The starting design was a 64-residue minibinder modelled against an NYN domain-containing protein from Rhodothermus marinus.

Target: MDAIFFVDGFNLYHSITDLQKKYGVCYKWLDLKALCENIASKIRNNYGEFIEVKKIYYFTAYAYHRGNDAVNRHKRLIRCYEDQDIIISISRFKKKSIKCDLCNKRIVRREEKETDVALATRLLLEAAQTENRTLFILITGDTDLKPALDAIHILNPKIDIWIAFPYRRRNADLENVAKGSIELKKEDYAHCQLPNPYIPSKGKPIHKPALW

Starting binder: MRYVVIVYDGSRITEFEDLTREDAERLAAYYREKYARERRRRGRDYAFAVYAVPPADVDLVWPF

Computed backbone of the complex, before any changes:
């Protein structure tokens, strides 16, 4: 049985930041491929057969407005994921000047845009192209993907949908449309860390950011 | 002194920049109350985060 992972990068990393605040440990140097394989191994018990991780889609955005250091830390991680053959989808932040009714002033808002649309679109494209019995495993908690998941159930009955909720990101609306779910715990992040430095198949070693 | 408000609301991240401390605290209080109501609607495991920090402290709360 094949599995395709769809990973909401900011939802996952916000959860890792919560872990850091709670326990004082930084798990940002995450081995996403190892995490996905561990999740598939846990779900295997529900099917009684081997689950092969065929694809991992990772959806994120670069916050260029935060300065080069934050973007460079993020890019180091993404270079490791690209070397692991993870398929990266990069969205953007939008800048807008708004009138704030609370402070009665114009303020600057920046909002990550189109990540949920990109994720939903990829879900439907994969569902339309899937010919064999396949698991779609979402790593997200607060994405409002229910309409896309409902559409997959209609489009392709060979797909079983699972949610792997990041730490403290459980979402009942997603859980209700999925065949099953699991919750990621501190130990799941702790056991799935990249080496430091990461040694890519080609190029120079990639060092974990000093702040991580 | 300029402050930033950062709101994590599930899969979305929103930032408000160029605020006084007073305005940042008011805006953060508004979003904390807004998402506390949403948490009651969705259940106790629903998580959000709101930070009001000077720019120098953003790296302490930024996920990357």

The binder's second strand paired with a target strand, backbone to backbone, through Ile13, Glu15 and Glu17. Its tail, Trp62 to Phe64, lay against a largely aromatic target patch including Phe10, Tyr13 and Trp212. All structures and outcomes here are computed predictions, and real binding may differ.

The first mutant was T14S+Y46D. Binder Thr14 had rested against target Arg109, while Tyr46 had no lasting contact. For this mutant, predicted affinity improved. Ser14 hydrogen-bonded to target Arg109, and Asp46 met target Arg169 and Asn171. Small polar side chains plausibly suited these basic surroundings, though either mutation could have been responsible. Both were carried forward.

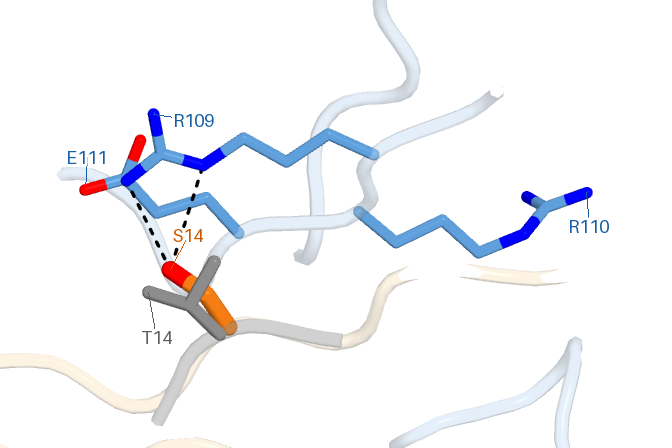
T14S beside target Arg109, Arg110 and Glu111, with the old side chain gray, the new one orange and target residues blue. Only one of the repeated predictions is pictured each time, with dashes for its possible hydrogen bonds; the description keeps to bonds found in a majority of the models.

F64L changed the binder's terminal ring, which had sat among target Phe10, Tyr13, His74, Leu77 and Trp212. It likely made a looser binder than the best design so far. Leucine lost target Leu77 and the backbone hydrogen bond to Arg73, suggesting that it filled the pocket less well.

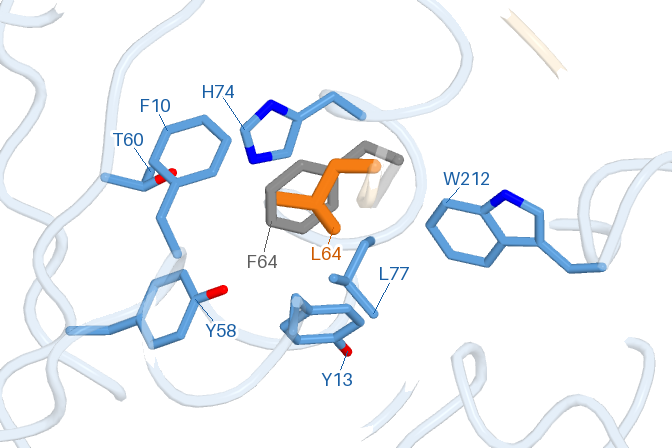
F64L among target Phe10, Tyr13, His74, Leu77 and Trp212.

D46V+D59N removed two binder acids: Asp46, beside target Arg169 and Asn171, and Asp59, salt-bridged to target Arg73. The pair was a predicted loss for binding. Val46 found no regular partner, and Asn59 held Arg73 by only a hydrogen bond. Negative charge probably suited these arginines better.

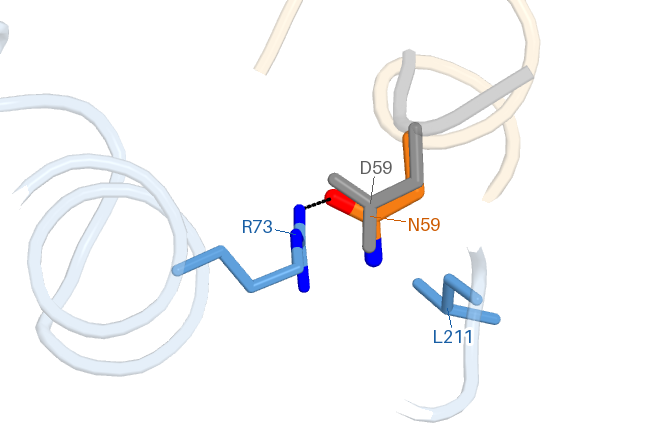
D59N with target Arg73 and Leu211.

P63I replaced the binder proline lying against target Phe10, Tyr13 and His14. With it in place, the modelled target was engaged worse than by the best design so far. Isoleucine kept the same partners, so local contacts offered no explanation; proline may have stiffened the tail.

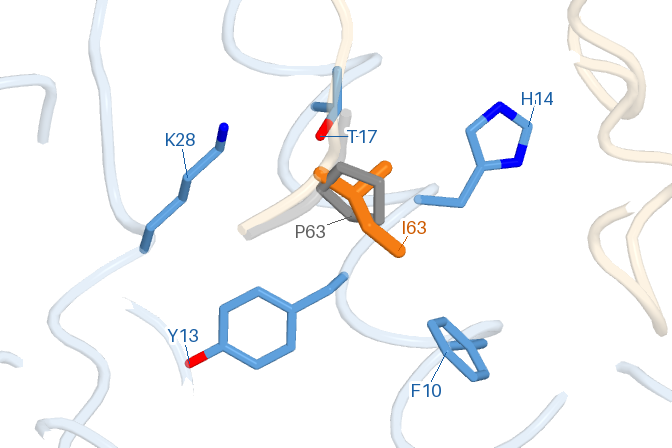
P63I near target Phe10, Tyr13, His14 and Lys28.

S11T+R12Y+A47R altered three polar attachments. Binder Ser11 had hydrogen-bonded to target Asp142 and Asp144, Arg12 had salt-bridged to target Glu111 and Asp116, and Ala47 had bonded to the backbone of target Arg168. The predicted bond with the target was far weaker than in the best design so far. All three replacements only grazed the surface. Losing a positive charge near acids and adding one near arginines could both have hurt.

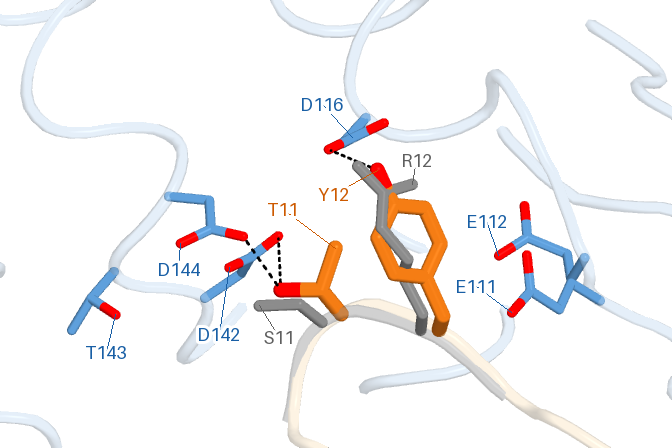
S11T+R12Y near target Glu111, Asp116, Asp142 and Asp144.

In S14V+Y30F+F64E, the original binder residues had touched target Arg109, Leu102 and the aromatic pocket, respectively. Computed affinity declined sharply. Val14 gave up the hydrogen bond, Phe30 kept its partner, and Glu64 shifted toward target Ala63, Arg66 and Ala70. A charge's poor fit to the hydrophobic pocket was a likely contributor.

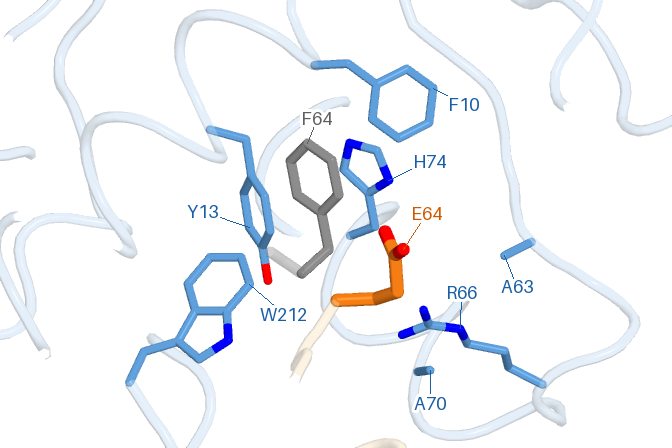
F64E with target Phe10, Tyr13, Ala63, Arg66 and Ala70.

R26K+A49E changed binder Arg26, hydrogen-bonded to the backbone of target Leu102, and Ala49, which only brushed target His14. It likely made a looser binder than the best design so far. Lys26 lost the hydrogen bond. Glu49 bonded to target His14 and Arg169 but also approached Asp18, so repulsion may have offset its gains.

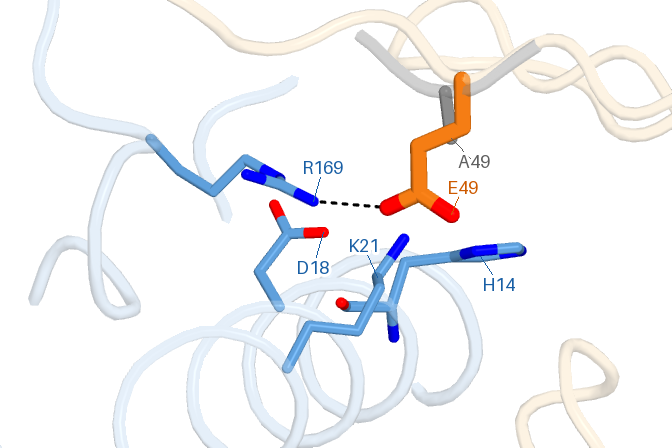
A49E among target His14, Asp18, Lys21 and Arg169.

S11R+E15L replaced binder Ser11, bonded to target Asp142 and Asp144, and Glu15, bonded to target His65 and Arg66. This was a predicted loss for binding. Arg11 formed a salt bridge with Asp144 in place of serine's hydrogen bonds, while Leu15 lay against His65 and Arg66. The contacts did not reveal which mutation was costly.

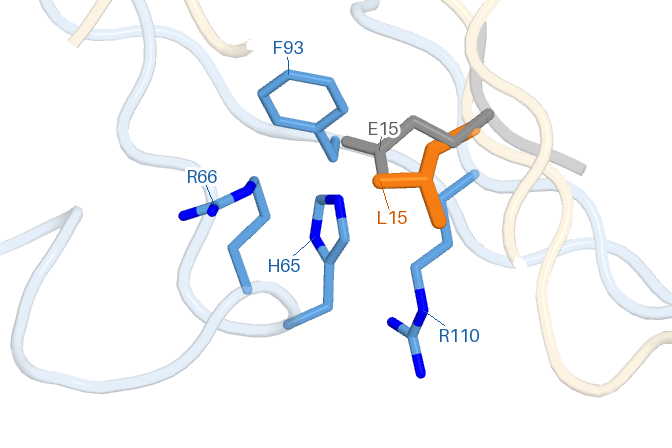
E15L with target His65, Arg66, Phe93 and Arg110.

S14N+F64M revisited the binder serine at target Arg109 and the ring in the aromatic pocket. With both in place, the target was predicted to be engaged worse than by the best design so far. Asn14 preserved the hydrogen bond, but Met64 retained only target Phe10. A flexible chain probably filled the pocket poorly.

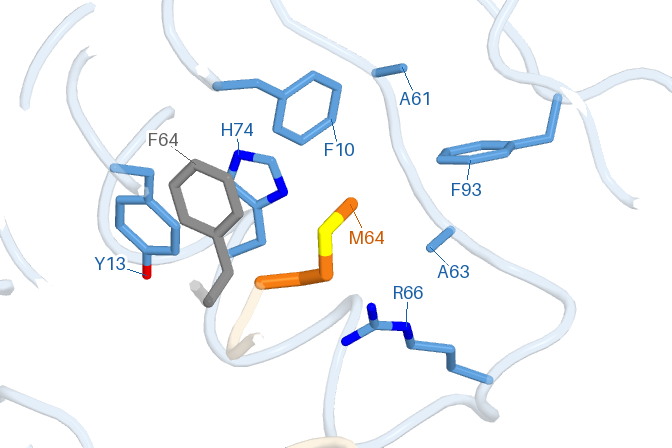
F64M near target Phe10, Tyr13 and His74.

I13L+E15L+Y30V changed binder Ile13, against target Phe10, Phe93 and Glu112; Glu15, at target His65 and Arg66; and Tyr30, on target Leu102. The modelled bond was weaker than in the best design so far. Strand pairing survived, but Leu15 made no side-chain bonds, and binder Arg26 let go of target Leu102. No single cause could be separated out.

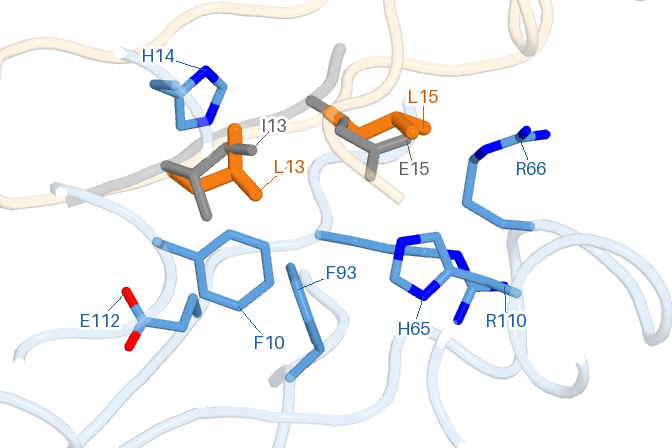
I13L+E15L near target Phe10, His65, Arg66, Phe93 and Glu112.

E15M exchanged only the binder glutamate that hydrogen-bonded to target His65 and salt-bridged to Arg66. Predicted affinity improved. Methionine lay along His65 and kept the backbone bond to target Arg110. The salt bridge thus appeared dispensable, and an unbranched chain may have fitted better than leucine, although leucine was never tried alone. Met15 joined the best design so far.

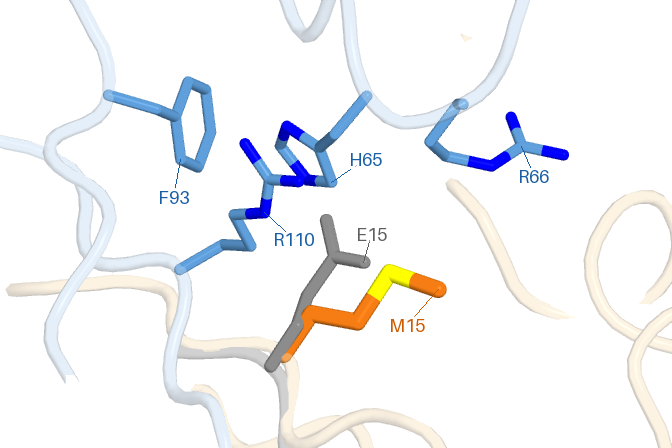
E15M with target His65, Arg66, Phe93 and Arg110.

E17L+R44A removed two charges: binder Glu17 had been salt-bridged to target Arg110, and Arg44 to target Asp173. It likely made a much looser binder than the best design so far. Leu17 still paired with target Val108, but Ala44 had no consistent contact. Either lost salt bridge could have contributed.

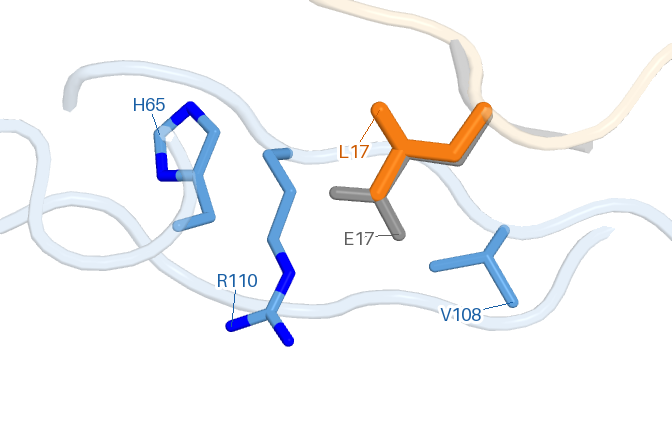
E17L beside target His65, Val108 and Arg110.

F16Y+F64W enlarged two binder rings, Phe16 against target Ile98, Ile107 and Arg109, and Phe64 in the aromatic pocket. The pair was a predicted loss for binding. Tyr16 kept its partners, while Trp64 reached target Gly9 but lost Leu77. Extra bulk may have displaced the binder, whose Tyr8 lost contacts with target Phe10 and Asn11.

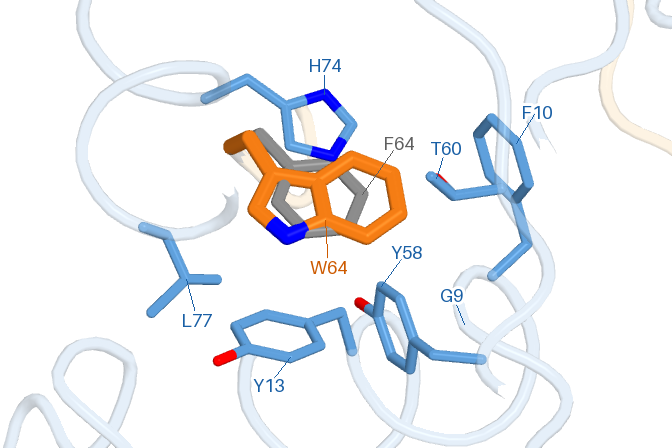
F64W among target Gly9, Phe10, Tyr13, His74 and Leu77.

W62Y shrank the binder ring touching target Phe10, Ala63, Arg66 and Phe93. With it in place, the modelled target was engaged worse than by the best design so far. Tyrosine no longer reached Phe93, and binder Phe64 lost target Leu77. The larger ring probably helped seat the whole tail.

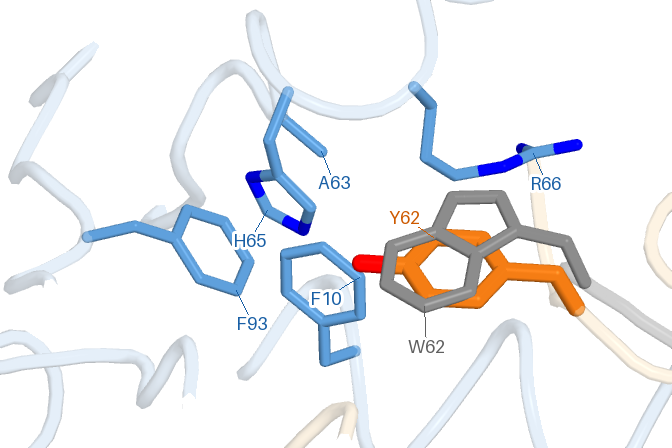
W62Y with target Phe10, Ala63, Arg66 and Phe93.

E17R reversed the charge of the binder residue paired with target Val108 and salt-bridged to Arg110. The predicted bond was far weaker than in the best design so far. Arg17 faced Arg110 and lost the backbone pairing too. Together with the leucine mutant, this suggested that the site needed an acid.

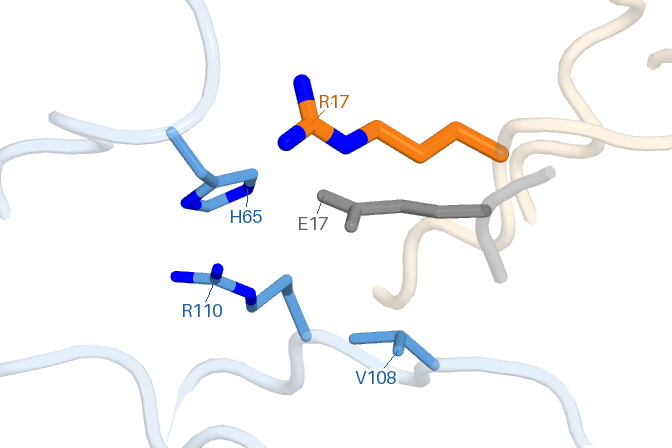
E17R beside target His65, Val108 and Arg110.

L19Y substituted the binder leucine resting on target Ile107. Computed affinity declined steeply. Tyrosine still touched Ile107, so that contact did not explain the drop. The rigid ring may have disturbed the binder's seating, since its Tyr8 lost contacts with target Phe10 and Asn11.

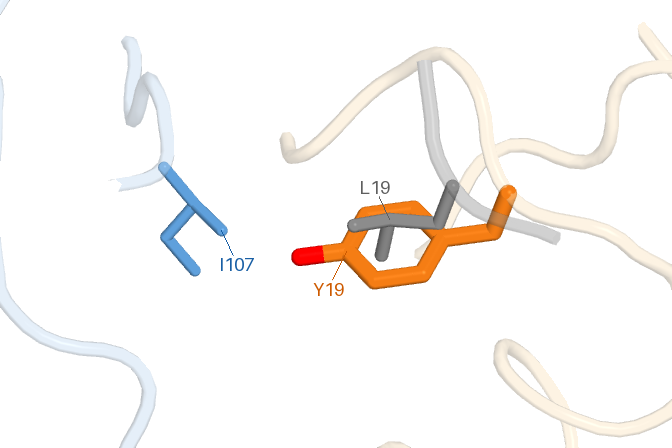
L19Y against target Ile107.

E17M+Y30F+F64Y changed the binder residues at target Arg110, Leu102 and the aromatic pocket. It likely made a much looser binder than the best design so far. Phe30 kept its partner, and Tyr64 added hydrogen bonds to target Gly9, Tyr58 and Thr60. Met17, however, lost the Arg110 salt bridge, a plausible cause given the other mutants at that position.

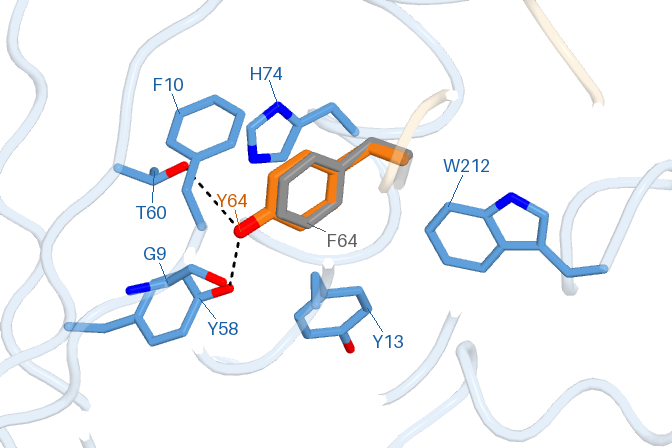
F64Y among target Gly9, Phe10, Tyr13, Tyr58 and Thr60.

I13M+L19M+V58I changed binder Ile13, against target Phe10, Phe93 and Glu112; Leu19, on target Ile107; and Val58, on target Arg66. The combination was a predicted gain for binding. Met13 traded Phe93 for target His14 while staying paired with Glu112, and the other two kept their partners. Subtly better hydrophobic fit may have helped, though no mutation could be credited alone. All three were kept.

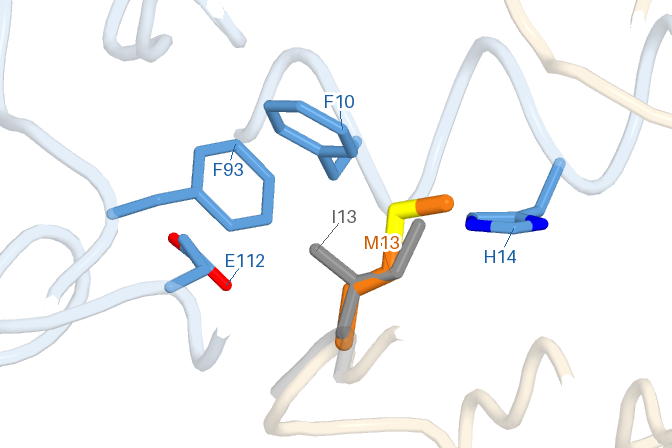
I13M with target Phe10, His14, Phe93 and Glu112.

The best design overall was therefore I13M+T14S+E15M+L19M+Y46D+V58I, predicted to bind far better than the start, with a confidently modelled interface.

Final binder: MRYVVIVYDGSRMSMFEDMTREDAERLAAYYREKYARERRRRGRDDAFAVYAVPPADIDLVWPF

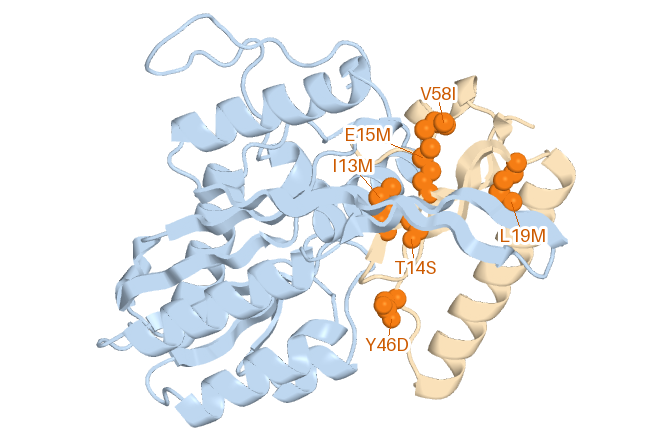
The final complex, with the target pale blue, the binder pale orange and side chains that differ from the start as orange spheres.

For this target, the predictions favored two anchors. One was a binder strand paired with target Val108, Arg110 and Glu112, carrying glutamate at position 17 to meet Arg110 and methionine at 15 against His65. The other was the binder's tail, with tryptophan at 62, proline at 63 and phenylalanine at 64 covering the aromatic patch. On evidence from combined mutations only, they also favored flexible hydrophobic chains at binder positions 13 and 19, isoleucine at 58, serine at 11 and 14, acids at 46 and 59, and arginines at 12, 26 and 44.

The predictions argued against removing or reversing the charge at binder position 17, placing tyrosine at 19, shrinking the ring at 62, or replacing Pro63 or Phe64. They favored side chains that fitted their sites and preserved the strand pairing, since added hydrogen bonds or salt bridges did not guarantee tighter predicted binding.